The starting design was a 126-residue nanobody modelled against a DUF1993 domain-containing protein from Caulobacter. Residues are numbered sequentially along each chain, without an antibody numbering scheme.

Target sequence: MDLHAIAVPTYVNMMKGLIGQLSKGEAFAAETGLAPADLIGARLAPDMFPLSTQVRFVCVQASDLLRHLTGADSFAPAEDATDFDGLRAQLTDAIARLEAAPASALDAAKDKAVELKLPNGMAFDMTGEQFVRDWGFAQVYFHLTTAYAILRHKGVPLGKADWVPHMFAYIRPGTLPGG

Starting nanobody: QVQLVESGGGLVQPGGSLRLSCAASGSTINLFGMGWYRQAPGKQRELVAHIFKGGFFNYADSVKGRFTISRDNAKNTVYLQMNSLKPEDTAVYYCNELTQVSPGDTISKSDFKTSWGQGTQVTVSS

The two are predicted to dock like this:
């Protein structure tokens, strides 16, 4: 499995989708009179992270992909964004960093030893392929899905096309709405 | 109320270039995609290029490598740069807009409303 070809487009496509979802959230707040901070600070449960943190942690997953596979310095945002422009800027920066990563550097990490350390002191010893397959995808999709769910729960009119807009690049001619 | 305004059509020699533009005059934030279709006399209208939310795009095989679609999000304007034009590209080119009207747990044609411009003639002839 070529790690760059699988991981980078996956993270980038989904992050571009999230930028679109956030833009719909901003428009929804303006249209309905909901304060932007009430949406940005919303959470699904009292002990789950708010939207602002979910977005930052998506960016953390992008940074961690490159850090663990290539040894690159972290570009993870240190703080939650406080407005929609900031949320989108964090994602745009992470996308640019992912797109700039050399394919050869990620692909070379397939069998590389990777140590995943958690803040609580637990550590996992993995290969680069195991890291991407078993941790990286799970983490990024968790935060992406939670961000989508927060927005949808608050009434933002998101649907599955907002989740996978990149699928339209593959649509068979003639089956597109409008023919 | 949404009006699509095409411009940039005309007569050009084979091998030449044209740039089409299409501006949406409406004010919807639910814009999902904009694109171009074309119809030659006696033929069915066919997709040329479409750009979707997030910057994703789809091209007809016959124009890949020669045509480039792009969008200016601030202006709600889509552009079609047409290079290396051939007589076979002669057609009326229609701007198309996709607007999301109903969210859902699946992707369905009923999630979208389509709007069409009046068309602009492109003629490639020596």
């Amino acid at each position: 499995m070529d790690l760059h070809a699988i991981a980078v487009p996956t993270y980038v496509n989904m992050m571009k989708g999230l930028i679109g979802q956030l833009s719909k959230g901003e428009a929804f707040a303006a249209e309905t009179g909901l304060a932007p901070a009430d949406l940005i600070g919303a959470r699904l449960a009292p002990d789950m992270f708010p939207l602002s943190t979910q977005v930052r942690f998506v960016c953390v997953q992008a940074s961690d992909l490159l850090r663990h596979l290539t040894g690159a310095d972290s570009f993870a945002p240190a703080e939650d964004a406080t407005d929609f422009d900031g949320l989108r800027a964090q994602l745009t920066d992470a996308i640019a960093r992912l797109e700039a990563a050399p394919a050869s550097a990620l692909d070379a990490a397939k069998d590389k030893a990777v140590e995943l350390k958690l803040p609580n002191g637990m550590a996992f010893d993995m290969t680069g392929e195991q890291f991407v397959r078993d941790w990286g995808f799970a983490q990024v999709y968790f935060h992406l899905t939670t961000a989508y769910a927060i927005l949808r729960h608050k009434g933002v009119p998101l649907g599955k096309a907002d989740w996978v807009p990149h699928m339209f690049a593959y649509i068979r001619p003639g089956t597109l709405p409008g023919g | 109320q949404v009006q699509l305004v095409e411009s940039g059509g005309g007569l050009v020699q084979p091998g030449g270039s044209l740039r089409l533009s299409c501006a949406a005059s409406g004010s919807t934030i639910n814009l999902f995609g904009m694109g171009w279709y074309r119809q030659a006399p006696g033929k069915q209208r066919e997709l040329v290029a479409h750009i979707f939310k997030g910057g994703f795009f789809n091209y007809a095989d016959s124009v890949k490598g020669r045509f480039t679609i792009s969008r200016d999000n601030a202006k709600n304007t889509v552009y079609l740069q047409m290079n290396s034009l051939k007589p076979e590209d002669t057609a009326v080119y229609y701007c198309n807009e996709l607007t999301q009207v109903s969210p859902g747990d699946t992707i369905s044609k009923s999630d979208f409303k389509t709007s069409w411009g009046q068309g602009t003639q492109v003629t490639v002839s020596s």

The nanobody lay across the target's helices and C-terminal loop. Phe32 in CDR1 and Phe52 and Phe56 in CDR2 gathered around the target helix carrying Pro165 and Phe168. CDR3 made backbone hydrogen bonds with target Lys160 and, together with framework Tyr37 and Trp116, held the target's tail, which ends at Gly179.

All structures and binding outcomes here were predicted from models of the complex, and none was measured. Each round was compared with the parent, the best design up to that point.

## Round 1: Phe52Tyr

Phe52Tyr, in CDR2, was predicted to be harmless but brought no gain. Phenylalanine had rested against target Phe168 and Leu176, and tyrosine kept only the Phe168 contact. The site appeared to tolerate a hydroxyl on the ring without making use of it. The parent was unchanged.

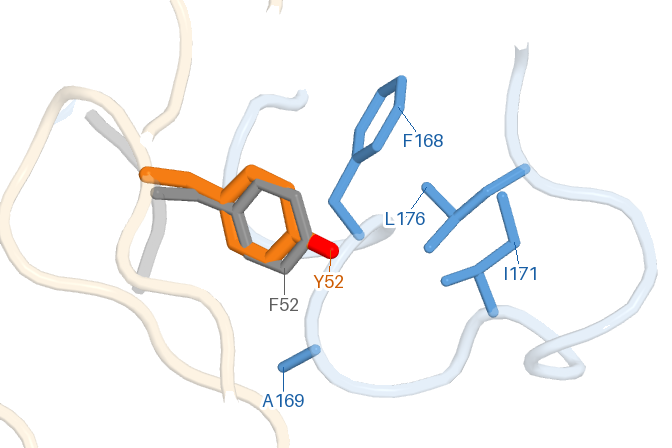
Phe52Tyr beside target Phe168 and Leu176, with the old side chain gray, the new one orange and target residues blue. Here and below, any dashes link polar atoms that lie close in one sampled model; the text counts only contacts that most of the models share.

## Round 2: Phe52Pro

Phe52Pro ranked far worse and was discarded. The variant could not be placed reliably on the target. Proline lacks the aromatic ring that both phenylalanine and tyrosine offered to target Phe168, and its restricted backbone may also have distorted CDR2.

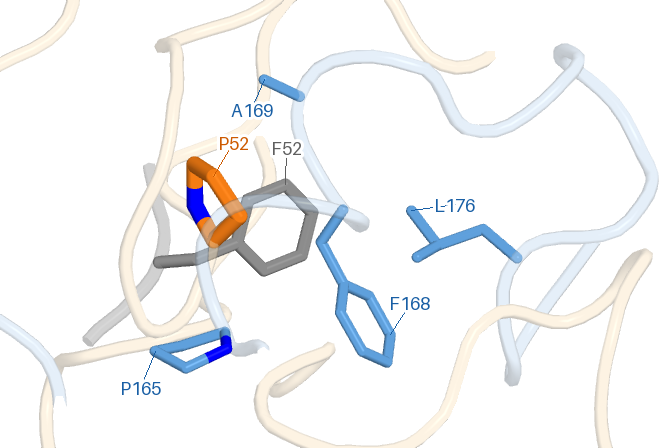
Phe52Pro laid onto the parent's pose, near target Pro165, Phe168 and Leu176.

## Round 3: Phe57Thr

The predicted effect of Phe57Thr, in CDR2, was strongly negative, and the parent stayed. Phe57 had only grazed target Ala169, yet the threonine variant had no dependable binding mode. The contacts did not explain this, though the ring may have supported the loop's own shape.

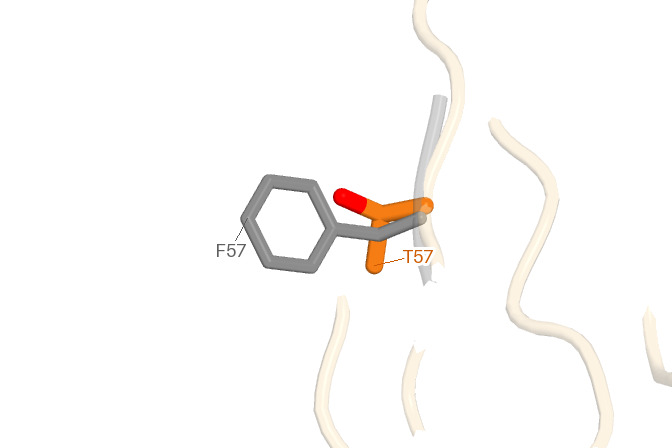
Phe57Thr, with no target residue close enough to be drawn.

## Round 4: Phe56Asp

Phe56Asp, also in CDR2, gave a large predicted loss and was dropped. The ring had covered target Asn13, Lys16, Pro165 and His166, bridging two helices. With aspartate, the position of the nanobody became uncertain. A small, charged side chain probably could not replace that broad surface, even with target Lys16 nearby.

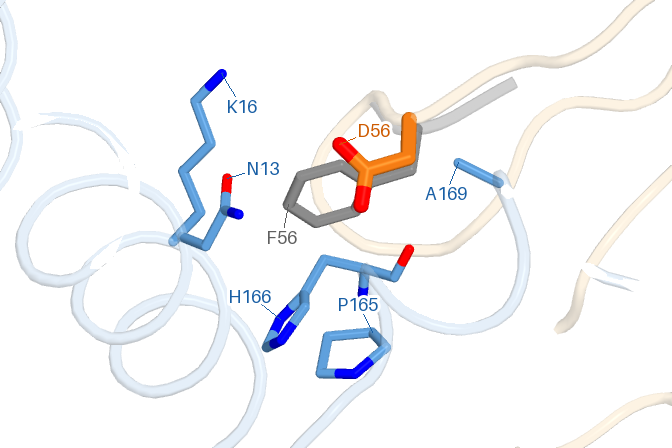
Phe56Asp laid onto the parent's pose, among target Asn13, Lys16, Pro165 and His166.

## Round 5: Pro103Arg

Pro103Arg, in CDR3, ranked level with the parent and was not adopted. Arginine kept proline's contacts with target Pro157 and Leu158, reached Gly159 and hydrogen-bonded to the Pro157 backbone. However, it brought a positive charge near target Lys24, and binder Thr114 lost touch with target Gly178. These changes may have cancelled out.

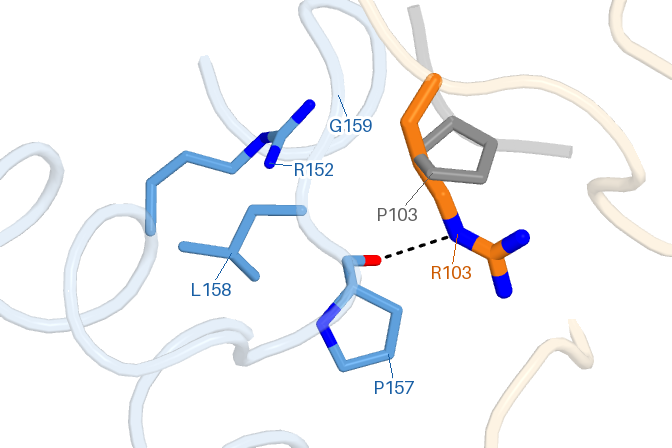
Pro103Arg beside target Pro157, Leu158 and Gly159.

## Round 6: Phe56His and Ile107Ala

Phe56His in CDR2, combined with Ile107Ala in CDR3, was predicted to be very harmful, and neither was kept. No trustworthy complex emerged. Histidine offered a smaller, more polar ring to the patch around target Pro165, while alanine removed most of a side chain that had met target Lys160, Ala161 and Phe168. Either loss of nonpolar surface could have been responsible.

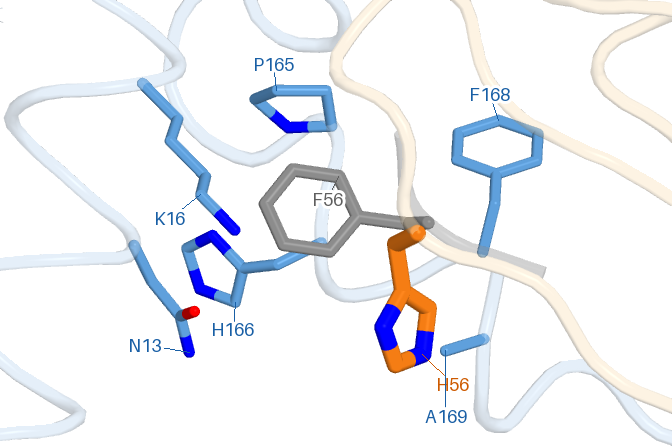
Phe56His laid onto the parent's pose, near target Lys16, Pro165 and His166.

## Round 7: Phe112Ile

Phe112Ile, in CDR3, ranked far below the parent, which was retained. Phenylalanine had touched both target Phe168 on the helix and Pro177 in the tail, whereas the isoleucine variant could not be positioned with confidence. Hydrophobicity alone seemed insufficient here, and the reach or flat shape of the ring probably mattered.

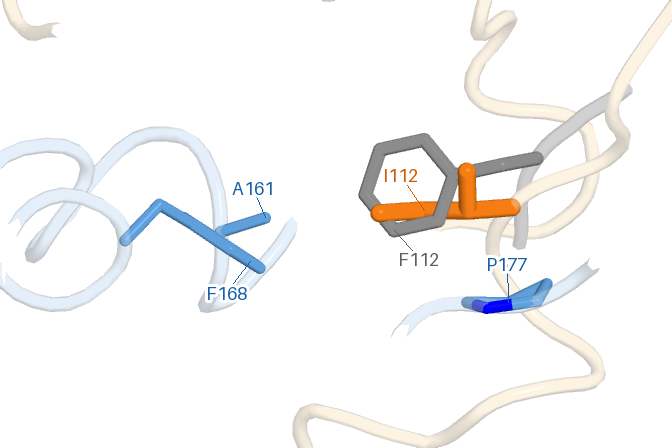
Phe112Ile with target Ala161, Phe168 and Pro177.

## Round 8: Gly54Gln and Leu98Pro

Gly54Gln in CDR2 and Leu98Pro in CDR3 together produced a large predicted loss and were discarded. Gly54 had brushed target Lys16, and Leu98 had leaned on target Pro177. The variant's placement was unreliable. Replacing a glycine can strain a turn and adding a proline can disrupt a strand, but the two effects could not be separated.

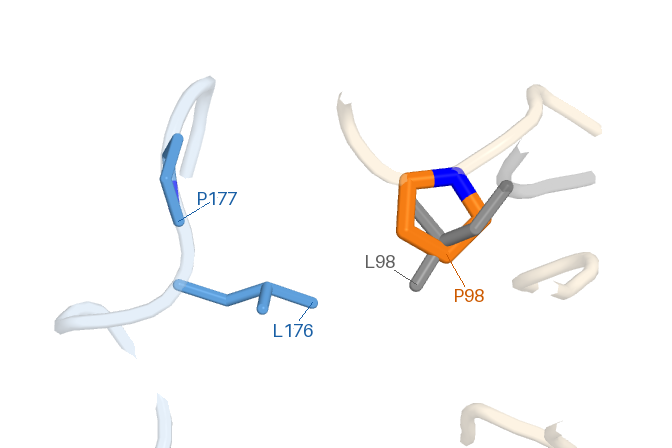
Leu98Pro near target Leu176 and Pro177.

## Round 9: Lys53Ser

Lys53Ser, in CDR2, was predicted to be helpful, and the variant became the parent. Lysine had contacted target Gly20 and formed a salt bridge with Asp162, but it also sat close to the like charge of target Lys24. Serine made only slight contact with target Gly20 and Pro165, and binder Ser27 gained a hydrogen bond to target Glu31. Relief of repulsion, perhaps with better seating of CDR1, plausibly outweighed the lost salt bridge.

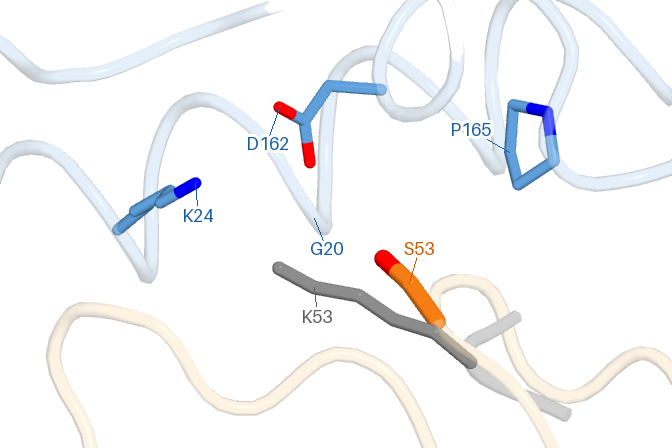
Lys53Ser among target Gly20, Lys24, Asp162 and Pro165.

## Round 10: Lys109Arg

The predicted effect of Lys109Arg, in CDR3, was neutral, so lysine stayed. Both side chains lay against target Pro177, and arginine added a hydrogen bond to the backbone of target Thr175. A bond to a probably flexible tail may have been worth little more than the bonds to water it replaced.

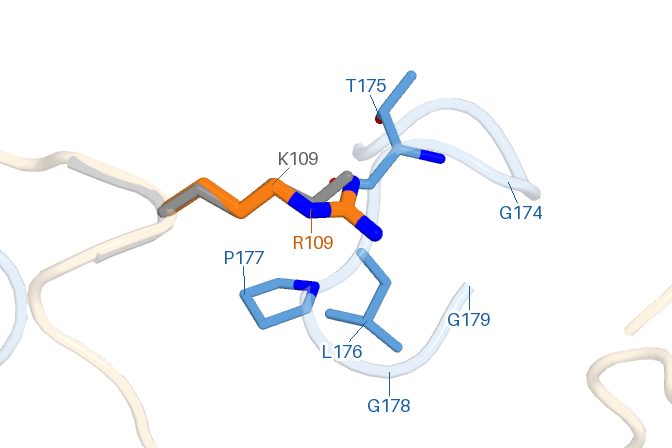
Lys109Arg alongside target Thr175 and Pro177.

## Round 11: Ile29Tyr

Ile29Tyr, in CDR1, ranked about the same as the parent and was not carried forward. Isoleucine now contacted target Phe28, Glu31 and Pro157. Tyrosine kept these and added target Ala27, while binder Thr28 gained a hydrogen bond to target Glu31. The site seemed to have room for extra bulk without rewarding it.

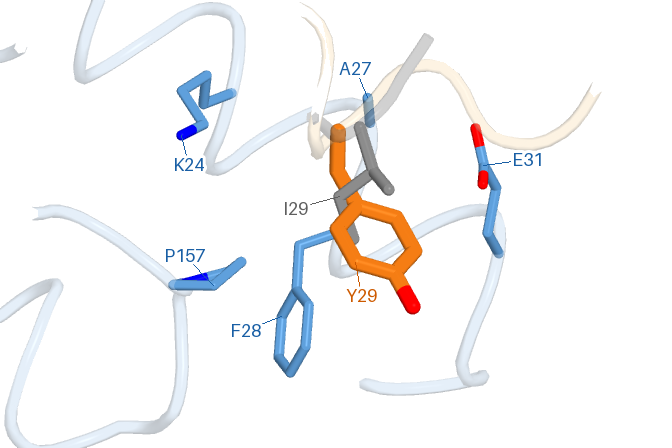
Ile29Tyr against target Ala27, Phe28, Glu31 and Pro157.

## Round 12: Gly104Ser

Gly104Ser, in CDR3, was predicted to be harmless, but it did not displace the parent. Glycine and serine made the same backbone-to-backbone hydrogen bond with target Lys160, and binder Ile107 regained a contact with target Phe168. Because the bond used main-chain atoms, a small side chain probably made little difference.

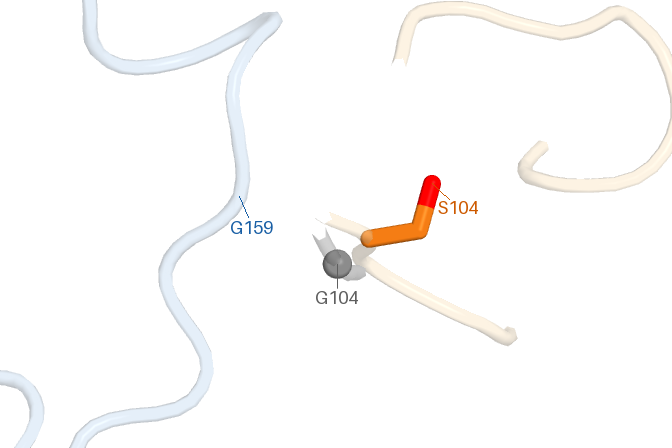
Gly104Ser next to target Gly159.

## Round 13: Ser27Asn and Phe56Trp

Ser27Asn in CDR1, paired with Phe56Trp in CDR2, ranked worse and was dropped. Tryptophan preserved the contacts of phenylalanine and extended to target Ala169. Asparagine, however, lost serine's hydrogen bond to target Glu31, and binder Ile29 came away from target Phe28, Glu31 and Pro157. Loosening of CDR1 was a likely cause, though either mutation could have produced it.

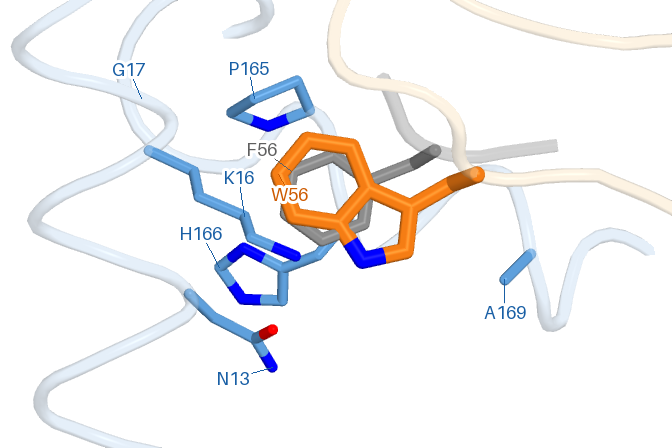
Phe56Trp with target Asn13, Lys16, Pro165, His166 and Ala169.

## Round 14: Ile29Ser

Ile29Ser, in CDR1, gave a predicted gain and entered the parent. Serine stayed against target Phe28 and Pro157, added Ala27, and hydrogen-bonded to Glu31 through both its side chain and its backbone. Binder Asn30 also reached target Pro157. Elsewhere, binder His50 and Phe112 lost contact with target Leu176 and Phe168, respectively, and binder Gln100 lost its hydrogen bond to target Lys24. A small hydrogen-bond donor apparently suited the helix's glutamate better than isoleucine or tyrosine had, enough to offset those losses.

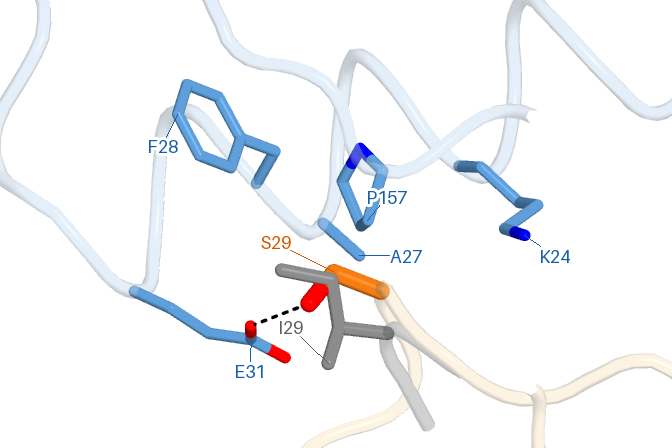
Ile29Ser beside target Ala27, Phe28, Glu31 and Pro157.

## Round 15: Ser29Asn and Phe32Leu

The predicted effect of Ser29Asn with Phe32Leu, both in CDR1, was strongly negative, and the parent stood. The variant had no convincing position on the target. Asparagine may have fitted target Glu31 less well than serine, and leucine may have underfilled the surface that the ring had covered on target Ala161, Asp162, Pro165 and Phe168. Neither mutation was tested alone.

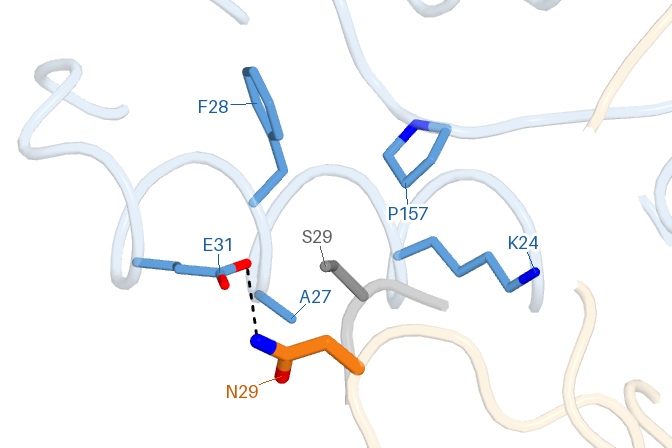
Ser29Asn near target Ala27, Phe28, Glu31 and Pro157.

## Round 16: Asn58Lys and Thr114Val

Asn58Lys in CDR2 and Thr114Val in CDR3 were jointly predicted to be helpful, and both were kept. Asparagine had hydrogen-bonded to the backbone of target Ala169. The longer lysine bonded to the Ile171 backbone instead and lay along target Ile171 and Pro173. Valine kept threonine's contact with target Pro177 and added Gly178, while binder His50 returned to target Leu176. Both mutations plausibly improved the fit to the largely nonpolar tail, but their shares of the gain were unknown.

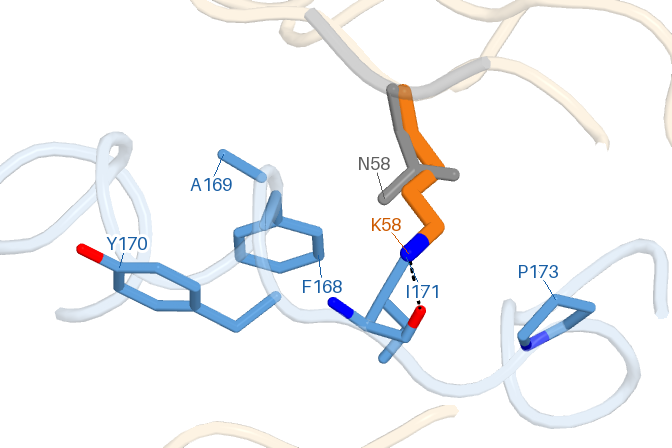
Asn58Lys beside target Ala169, Ile171 and Pro173.

## The final design and the target's preferences

The best design carried Ile29Ser, Lys53Ser, Asn58Lys and Thr114Val. It ranked far better than the start, and its interface was predicted with confidence.

Final nanobody: QVQLVESGGGLVQPGGSLRLSCAASGSTSNLFGMGWYRQAPGKQRELVAHIFSGGFFKYADSVKGRFTISRDNAKNTVYLQMNSLKPEDTAVYYCNELTQVSPGDTISKSDFKVSWGQGTQVTVSS

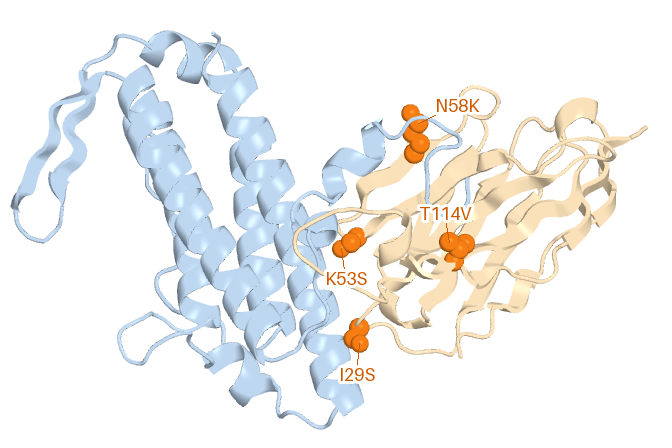
The whole final complex, with the target pale blue, the binder pale orange and side chains that differ from the start shown as orange spheres.

The predictions favored aromatic side chains around the target's Pro165 and Phe168 helix: phenylalanine or tyrosine at binder position 52, and phenylalanine at 56 and 112. Phe32 and Ile107 also covered this helix, although they were changed only in pairs. At target Glu31, the models favored a small hydrogen-bond donor at binder position 29, supported by Ser27. Near target Lys24, they preferred serine to lysine at position 53.

Along the target's tail, the predictions favored Lys58 and Val114 as a pair, alongside the existing Leu98, Tyr37 and Trp116. Binder positions 104 and 105 held target Lys160 through backbone bonds, and the substitutions at 103, 104 and 109 offered no predicted advantage. The changes to avoid, on these predictions, were proline at binder position 52, aspartate at 56, and removal of the ring at 112 or at 57, even though the latter scarcely reached the target.